A helical minibinder for a DinB-like protein

The starting design was an 88-residue helical minibinder, set against a DinB-like domain-containing protein from Cytophagales. Every structure and every effect on binding described here came from computation, not experiment.

Target sequence: MKNSLIKQFDLTLDIRNNVLKSLEQEDILFKIPESFNNHILWNAGHLMATHQMLLYSFSGSKERLDADFIKKYAKGTIPEEGVNQNDLVYVKENLIASVNQAKQDYESGYFGAYKSLTTSFGTTLASVEDAVQYIVLHEAMHYGQIKMLEKLLI

Starting binder sequence: SSSSEAKEIAKRLLSLLEKVEKSGGSASKEDRKEIKRILDEVEEIEDELSPAELFFLYSMAVAFQVLASSGVYPEVLREFARRLRKFL

Predicted complex (target, then binder):
Amino acid sequence: MKNSLIKQFDLTLDIRNNVLKSLEQEDILFKIPESFNNHILWNAGHLMATHQMLLYSFSGSKERLDADFIKKYAKGTIPEEGVNQNDLVYVKENLIASVNQAKQDYESGYFGAYKSLTTSFGTTLASVEDAVQYIVLHEAMHYGQIKMLEKLLI
Amino acid sequence: SSSSEAKEIAKRLLSLLEKVEKSGGSASKEDRKEIKRILDEVEEIEDELSPAELFFLYSMAVAFQVLASSGVYPEVLREFARRLRKFL
């Protein structure tokens, strides 16, 4: 039934709204604390990149966000040096919109056959539904990382 | 390896997560207060934690706090538990 999956999309939206609030502190978004490897803006971009990959790329469907953006913030990347105001604007414009688009795409049957993958934690994702559930955890974890980065930088 | 302080916090998080799972994924008012007490403790002892320990434990506690306020899907709770057990 789609009702429980709609709740998972709504949880992701709630997390994304909290991330948007964190992006209001623009003076710290591109700062990397000593002994850490990324910053707040990278984590927000990484939410968007992973969401696109897990729902669209692994379902054989065309991503809705720019391919260059997705590649730049994908798992295993590191932040570009310096401030990227264009990426900040892109993240603010698409953080909520991309989740709403994915919800519409799910309801309209846009997603194709899912190419199973095993996450780095040993969890197997075999369907778009599996990916939607895993995304909720991934988003909450990265939101927690954003909150920790805020604490270290404020 | 993890410090004894970090492991104690992870055990508290895991115990609370298992309690919430037994309650069908709904955190009580008391459970949400306990999550906040754990967050406060992580902040109080942050100088005793490595950067990696701090980042993991704070992230897990904040994630749990956010999800517990909205009700938590069982598969998400099981993945949380897996990550905490791996840390221990």
């Amino acid at each position: 039934m789609k009702n429980s999956l709609i709740k998972q999309f709504d949880l992701t939206l709630d997390i994304r709204n909290n991330v948007l609030k964190s992006l209001e502190q623009e003076d710290i978004l591109f700062k990397i604390p000593e002994s850490f490897n990324n910053h707040i803006l990278w984590n927000a971009g990484h939410l968007m990149a992973t969401h696109q990959m897990l729902l669209y790329s692994f379902s054989g469907s065309k991503e809705r966000l720019d391919a260059d953006f997705i590649k730049k913030y994908a798992k295993g990347t590191i932040p570009e040096e310096g401030v990227n105001q264009n990426d900040l604007v892109y993240v603010k414009e698409n953080l909520i919109a991309s989740v709403n688009q994915a919800k519409q795409d799910y309801e309209s049957g846009y997603f194709g056959a899912y190419k199973s993958l095993t996450t780095s934690f040993g969890t197997t994702l075999a369907s778009v539904e599996d990916a939607v559930q895993y995304i909720v955890l991934h988003e909450a974890m990265h939101y927690g990382q954003i909150k920790m980065l805020e604490k270290l930088l404020i | 390896s993890s410090s004894s302080e970090a492991k104690e916090i992870a055990k508290r998080l895991l115990s609370l997560l298992e309690k919430v799972e037994k309650s069908g994924g709904s955190a009580s008012k008391e459970d949400r207060k306990e999550i906040k007490r754990i967050l406060d403790e992580v902040e109080e002892i942050e100088d005793e934690l490595s950067p990696a320990e701090l980042f993991f434990l704070y992230s897990m506690a904040v994630a749990f706090q956010v999800l517990a306020s909205s009700g938590v899907y069982p598969e998400v709770l099981r993945e949380f538990a897996r990550r905490l057990r791996k840390f221990l």

The binder's third helix lay along a target helix running from Gln133 to Lys151. Its fourth helix met the same target helix and reached the neighboring Phe121 and Thr123, while Glu43 and Glu46 of its second helix faced target Lys151. Each candidate carried one mutation in the binder and was compared with the template, meaning the best design up to that point.

The first mutation was Phe80→Tyr, in the fourth helix, where the phenylalanine rested against target Leu137. By the model's reckoning, the variant was a stronger binder than the starting design, and it became the template. Tyrosine kept the contact with Leu137, while binder Ser59 gained one with target Met141 and binder Glu79 one with target Tyr134. The added hydroxyl had no evident partner, so the benefit may have come from a small settling of the interface.

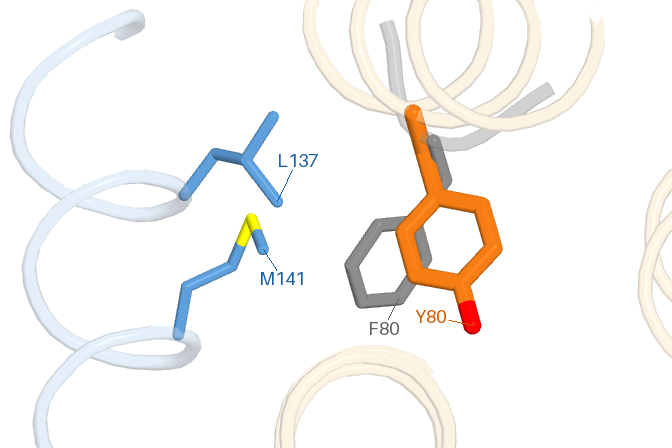
Phe80→Tyr beside target Leu137 and Met141, with the old side chain in gray, the new one in orange and target residues in blue. Only one of the repeated predictions is pictured each time, with dashes for its possible hydrogen bonds; some don't hold up in repeat predictions, and the text doesn't count them.

Glu79→Gln altered the adjacent residue, which hydrogen-bonded to target Thr123 and lay against target Tyr134 and Leu137. The predictions suggested that this left affinity lower. Glutamine still touched Thr123 but lost the hydrogen bond and the other contacts, and binder Ser59 and Ala63 parted from target Met141. An amide is a poorer hydrogen-bond acceptor than a carboxylate, which may explain the loss.

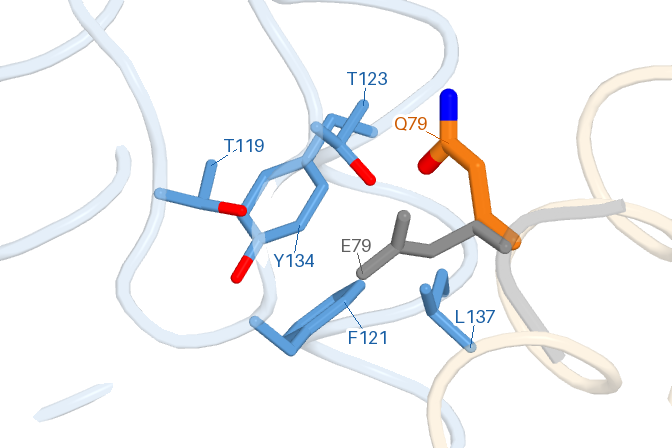
Glu79→Gln with target Thr123, Tyr134 and Leu137.

Tyr58→Val replaced a ring in the third helix that lay across target Lys147, Met148 and Lys151. As a variant of the template, it was predicted to be a far weaker binder. Valine reached only Met148, and a salt bridge gained between binder Glu46 and target Lys151 did not compensate. Lysines have long hydrocarbon stems, which a broad ring can probably cover much better than a short, branched side chain.

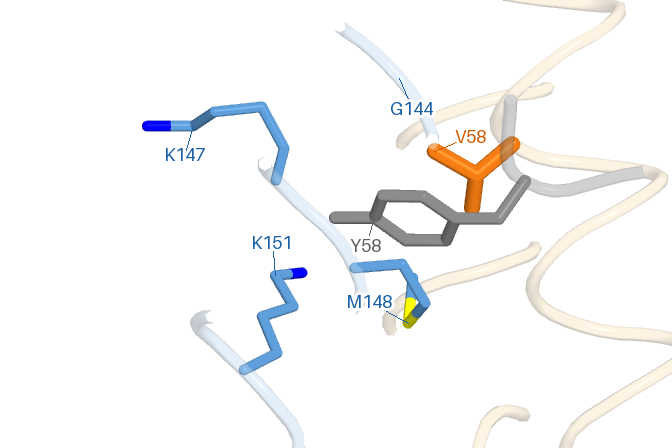
Tyr58→Val with target Lys147, Met148 and Lys151.

Glu79→Asp shortened the acidic side chain that met target Thr123, Tyr134 and Leu137. In the model, this variant was about as good a binder as the template, which was retained. Aspartate gave up Tyr134 but kept the Leu137 contact and the hydrogen bond to Thr123. Taken with the glutamine result, this suggested that the carboxylate mattered more than the length of the side chain.

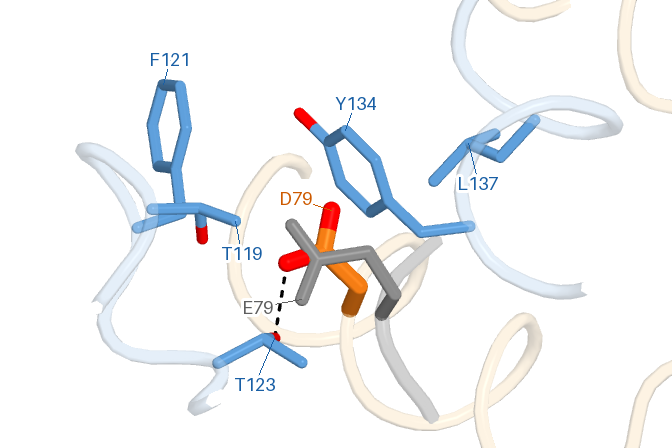
Glu79→Asp with target Thr123, Tyr134 and Leu137.

Val76→Ile enlarged a residue of the fourth helix that touched target Gln133. Predicted affinity seemed to stay about where it was, and the mutation was not kept. Isoleucine additionally reached target Val136 and Leu137. There was evidently room for another carbon, but the wider contact brought no clear benefit.

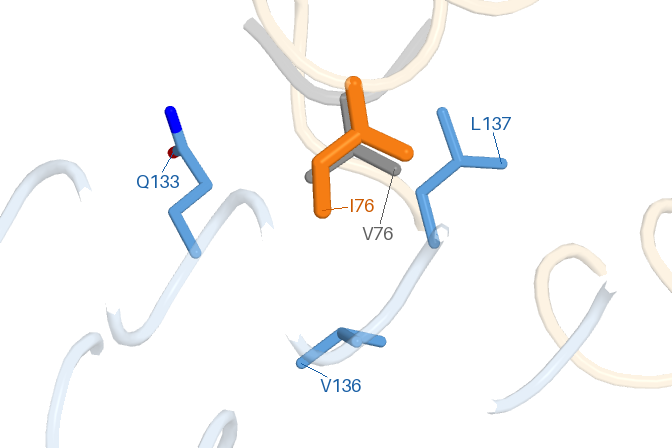
Val76→Ile with target Gln133, Val136 and Leu137.

Arg82→Val, farther along that helix, replaced a side chain that hydrogen-bonded to target Thr123. The resulting candidate was computed to be a weaker binder of the target. Valine leaned against target Phe121 but cannot donate a side-chain hydrogen bond. The nonpolar contact was apparently a poor substitute for the long polar reach of arginine.

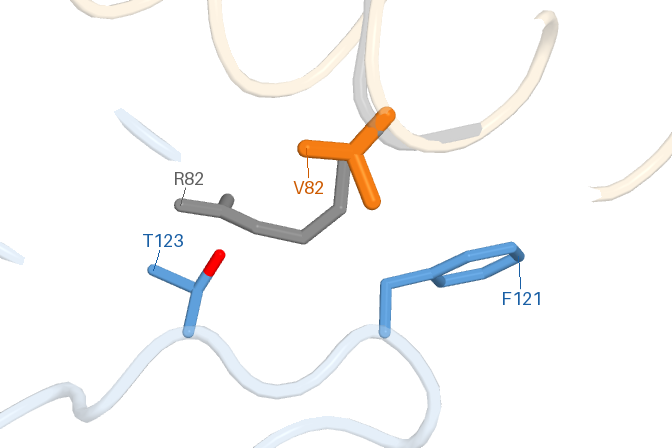
Arg82→Val with target Phe121 and Thr123.

Leu54→Ile changed the shape of a residue in the third helix that sat against target Met148. The model judged this variant a far weaker binder than the template. The binder adopted a different pose, in which isoleucine met target Lys147 and Lys151 instead. Isoleucine has the same composition as leucine but branches closer to the backbone, and that difference may have spoiled the original fit.

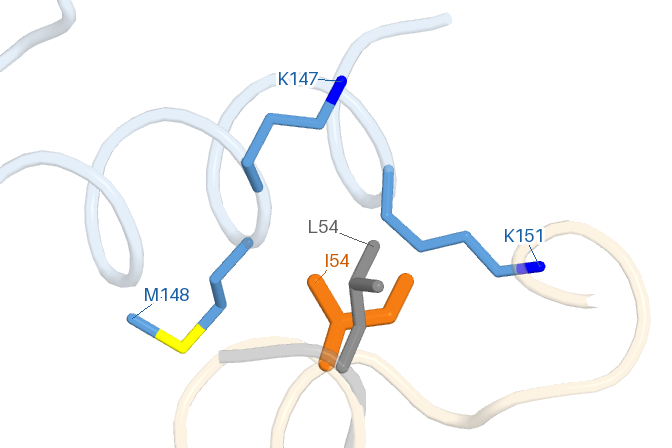
Leu54→Ile with target Lys147, Met148 and Lys151, the old binder laid onto the new pose.

Glu43→Asp shortened a residue of the second helix that lay against target Lys151 and formed a salt bridge with it. The mutation appeared to leave computed affinity essentially unchanged, so the template stood. Aspartate preserved the salt bridge, though not the close packing. A flexible lysine can presumably adjust to an acidic partner of either length.

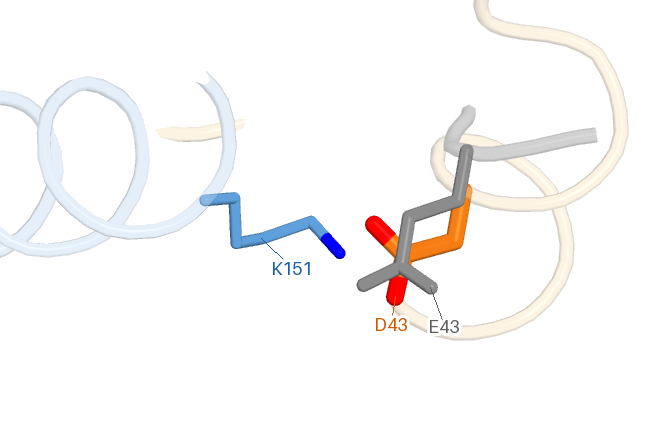
Glu43→Asp with target Lys151.

Met60→Gln placed a polar amide in the third helix, where methionine had touched target Met141. This candidate was expected to bind more weakly than the template. Glutamine still reached Met141, although neighboring binder Ser59 no longer did. The likely cost was setting a group that prefers water or hydrogen bonds against a nonpolar surface.

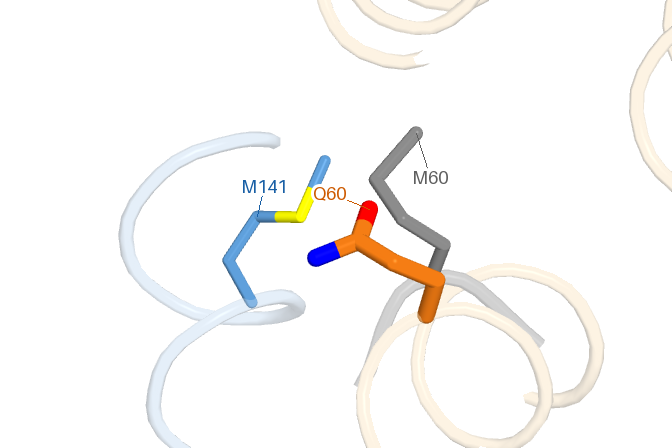
Met60→Gln with target Met141.

Ser59→Phe put a large ring in place of a small residue nestled against target Met141, Gly144 and Gln145. By the model's estimate, the variant was a far weaker binder. No reliable arrangement of the complex emerged, so its contacts could not be assigned. Because glycine lacks a side chain, the helices can approach closely at Gly144, and there was probably no room for the ring.

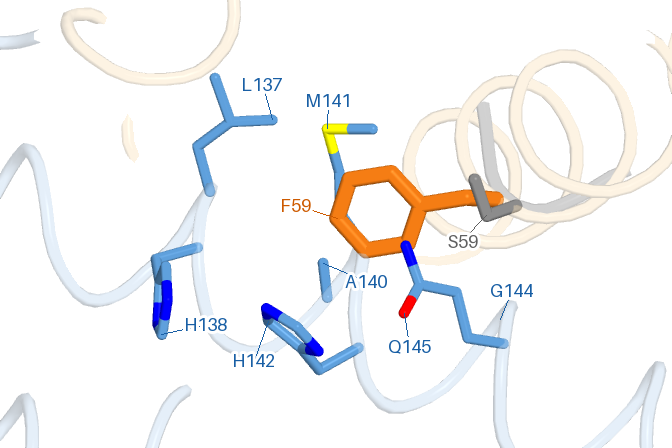
Ser59→Phe laid onto the template's pose, with target Met141, Gly144 and Gln145.

Phe55→Leu exchanged an aromatic side chain for an aliphatic one amid target Phe36, Gln145, Met148 and Leu149. The calculation indicated that this left affinity higher, and the candidate became the new template, carrying both Tyr80 and Leu55. Leucine lost Leu149 but held the other contacts. Elsewhere, binder Leu67 gained target Leu137 and binder Glu79 gained target Phe121, while binder Tyr73 left target Gln8. The smaller residue may have let the binder seat more comfortably.

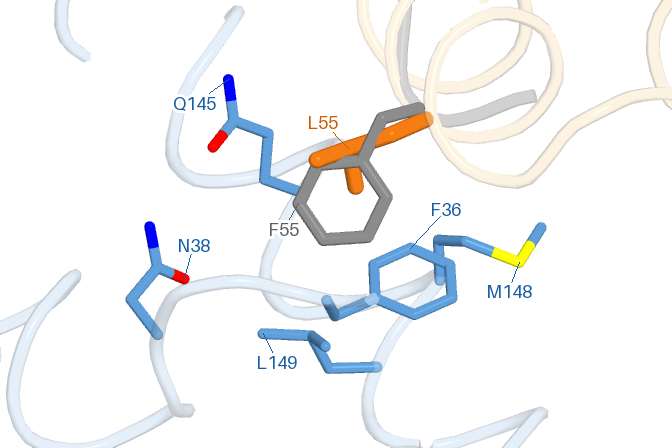
Phe55→Leu with target Phe36, Gln145, Met148 and Leu149.

Ala63→Gly removed a methyl group that fitted against target Ala140 and Met141. Relative to the new template, this was predicted to be a far weaker binder. Glycine only grazed Ala140, and the contacts of binder Ser59, Val66 and Leu67 shifted around it. The methyl probably filled a small space between the helices, and glycine also tends to destabilize a helix.

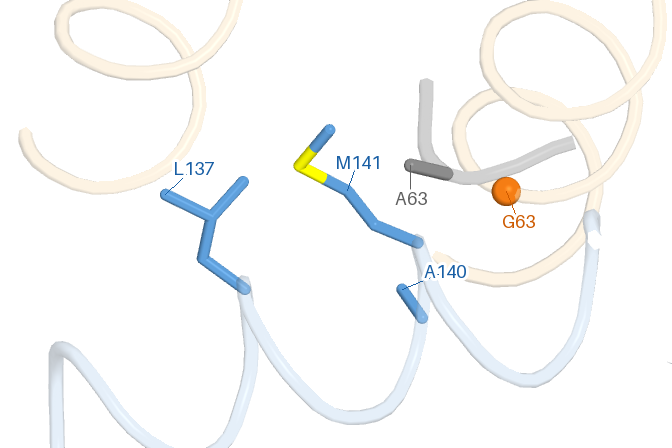
Ala63→Gly with target Ala140 and Met141.

Arg83→Phe replaced a residue of the fourth helix that lay against target Phe121 and Met141 and hydrogen-bonded to target Tyr134. The model rated the variant a weaker binder than the template. Phenylalanine retained the nonpolar contacts but lost the hydrogen bond. Arginine seems to have suited this mixed site by offering both a hydrocarbon stem and a polar tip.

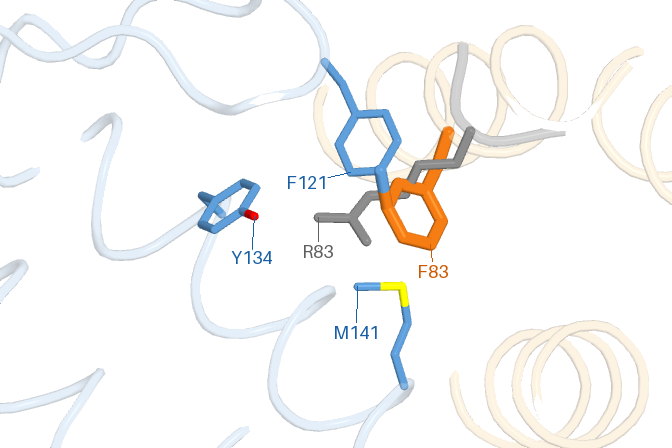
Arg83→Phe with target Phe121, Tyr134 and Met141.

Arg82→Asp reversed the charge of a residue that, in the current template, lay along target Phe121 and Gly122 and hydrogen-bonded to the Phe121 backbone and to Thr123. Modelled affinity came out lower. Aspartate made no lasting contact with the target, and binder Glu79 lost a hydrogen bond to target Thr119. Like valine before it, aspartate was short and could not donate the hydrogen bonds, which probably accounted for both results.

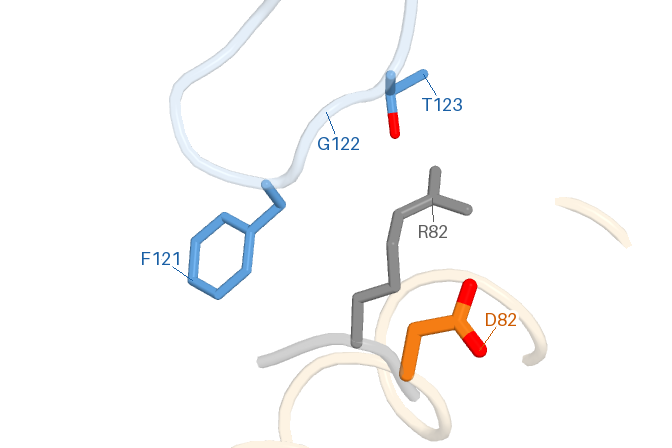
Arg82→Asp with target Phe121, Gly122 and Thr123.

Val72→Ile lengthened a loop residue that only brushed target Gln8. The candidate was predicted to be about as effective a binder as the template and was not adopted. Isoleucine found no steady partner on the target. This position apparently lay too far toward the rim for a conservative change to matter.

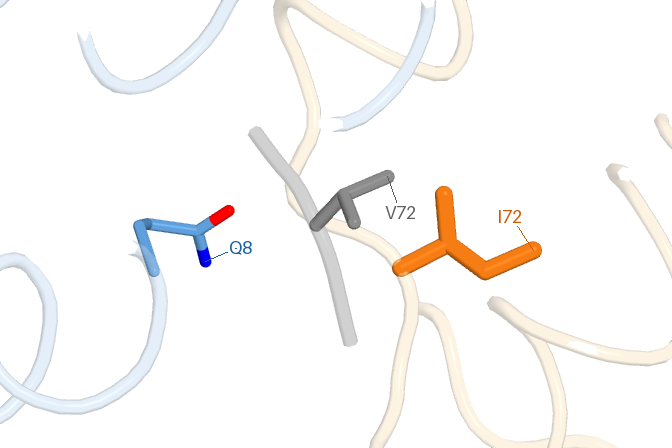
Val72→Ile with target Gln8.

Tyr58→Phe removed the hydroxyl from the ring covering target Lys147, Met148 and Lys151. By the model's reckoning, the variant bound about as well as the template, which again stayed in place. Phenylalanine kept the same partners. Set beside the large loss with valine, this pointed to the ring as the useful part of the tyrosine.

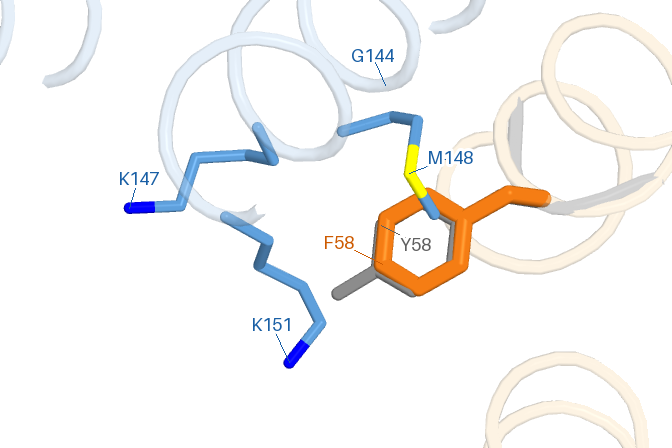
Tyr58→Phe with target Lys147, Met148 and Lys151.

Val66→Asp introduced a charge into the third helix, where valine touched target Ile15 and Ala140. It would seem from the prediction that this left affinity far lower. The model could not place the binder with any certainty. A carboxylate against these nonpolar residues would have to shed water without gaining a polar partner, a likely reason for the loss.

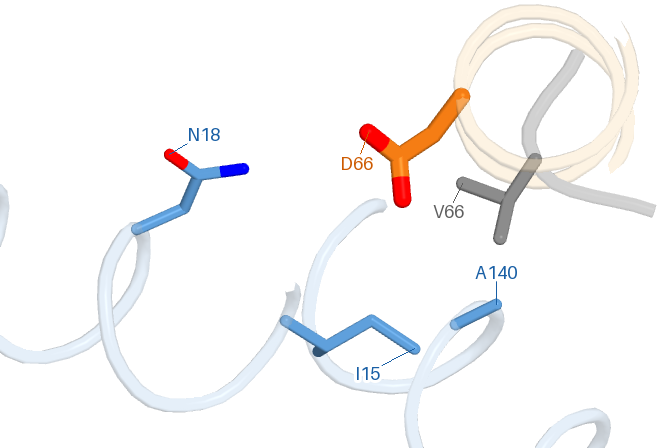
Val66→Asp with target Ile15, Asn18 and Ala140.

Ala63→Asp put a larger, charged side chain at the alanine that met target Ala140 and Met141. As a variant of the template, it was computed to be a far weaker binder. Here too, no dependable pose was found. Aspartate probably brought both crowding and a buried charge. Together with the glycine result, this suggested a site closely matched to a methyl group.

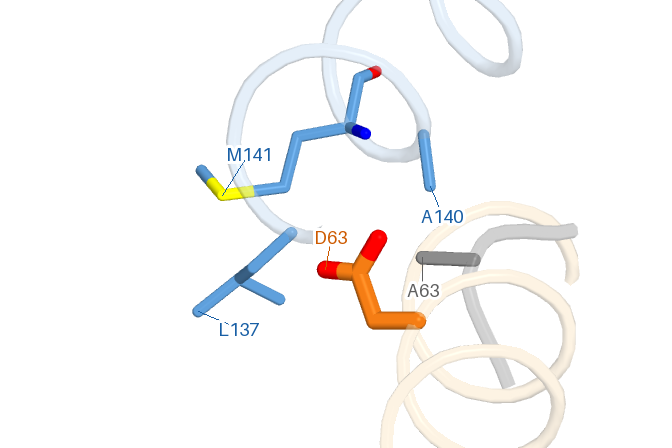
Ala63→Asp with target Leu137, Ala140 and Met141.

The best design overall carried Phe80→Tyr and Phe55→Leu. It was predicted to bind far better than the starting design, and its interface was modelled with confidence.

Final binder sequence: SSSSEAKEIAKRLLSLLEKVEKSGGSASKEDRKEIKRILDEVEEIEDELSPAELLFLYSMAVAFQVLASSGVYPEVLREYARRLRKFL

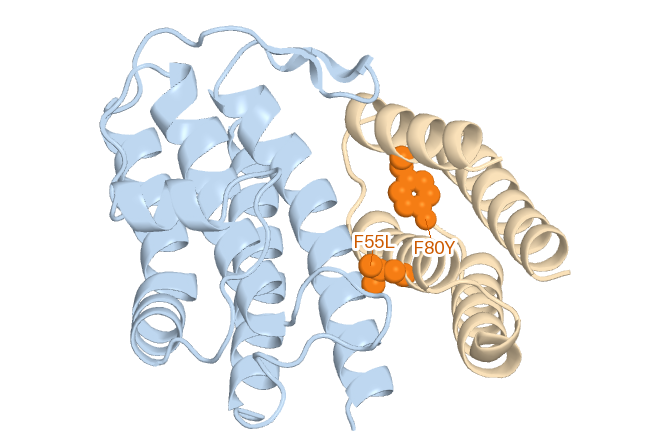
The final complex, with the target in pale blue, the binder in pale orange and the side chains that differ from the start as orange spheres.

The predictions favor a binder whose third helix fits closely along the target from Ala140 to Lys151. At the center, they favor small residues: Ser59 opposite target Gly144, and Ala63 against target Ala140 and Met141. Around these they favor nonpolar side chains of the appropriate shape, namely Leu54 against target Met148, Leu55 near target Phe36, Met60 against target Met141 and Val66 near target Ile15. Binder position 58 appears to need an aromatic ring, either tyrosine or phenylalanine, over target Lys147, Met148 and Lys151.

On the fourth helix, the predictions favor tyrosine over phenylalanine at position 80, a carboxylate at 79 for target Thr123, and arginines at 82 and 83 that hydrogen-bond to the target's Phe121 backbone, Thr123 and Tyr134. Conservative changes at binder positions 43, 72 and 76 made little computed difference. The changes they disfavor most are bulk at 59, glycine at 63, an acidic residue at 63 or 66, isoleucine at 54 and loss of the ring at 58. Amides at 60 or 79 and the replacements tried for either arginine carried smaller but clear predicted costs.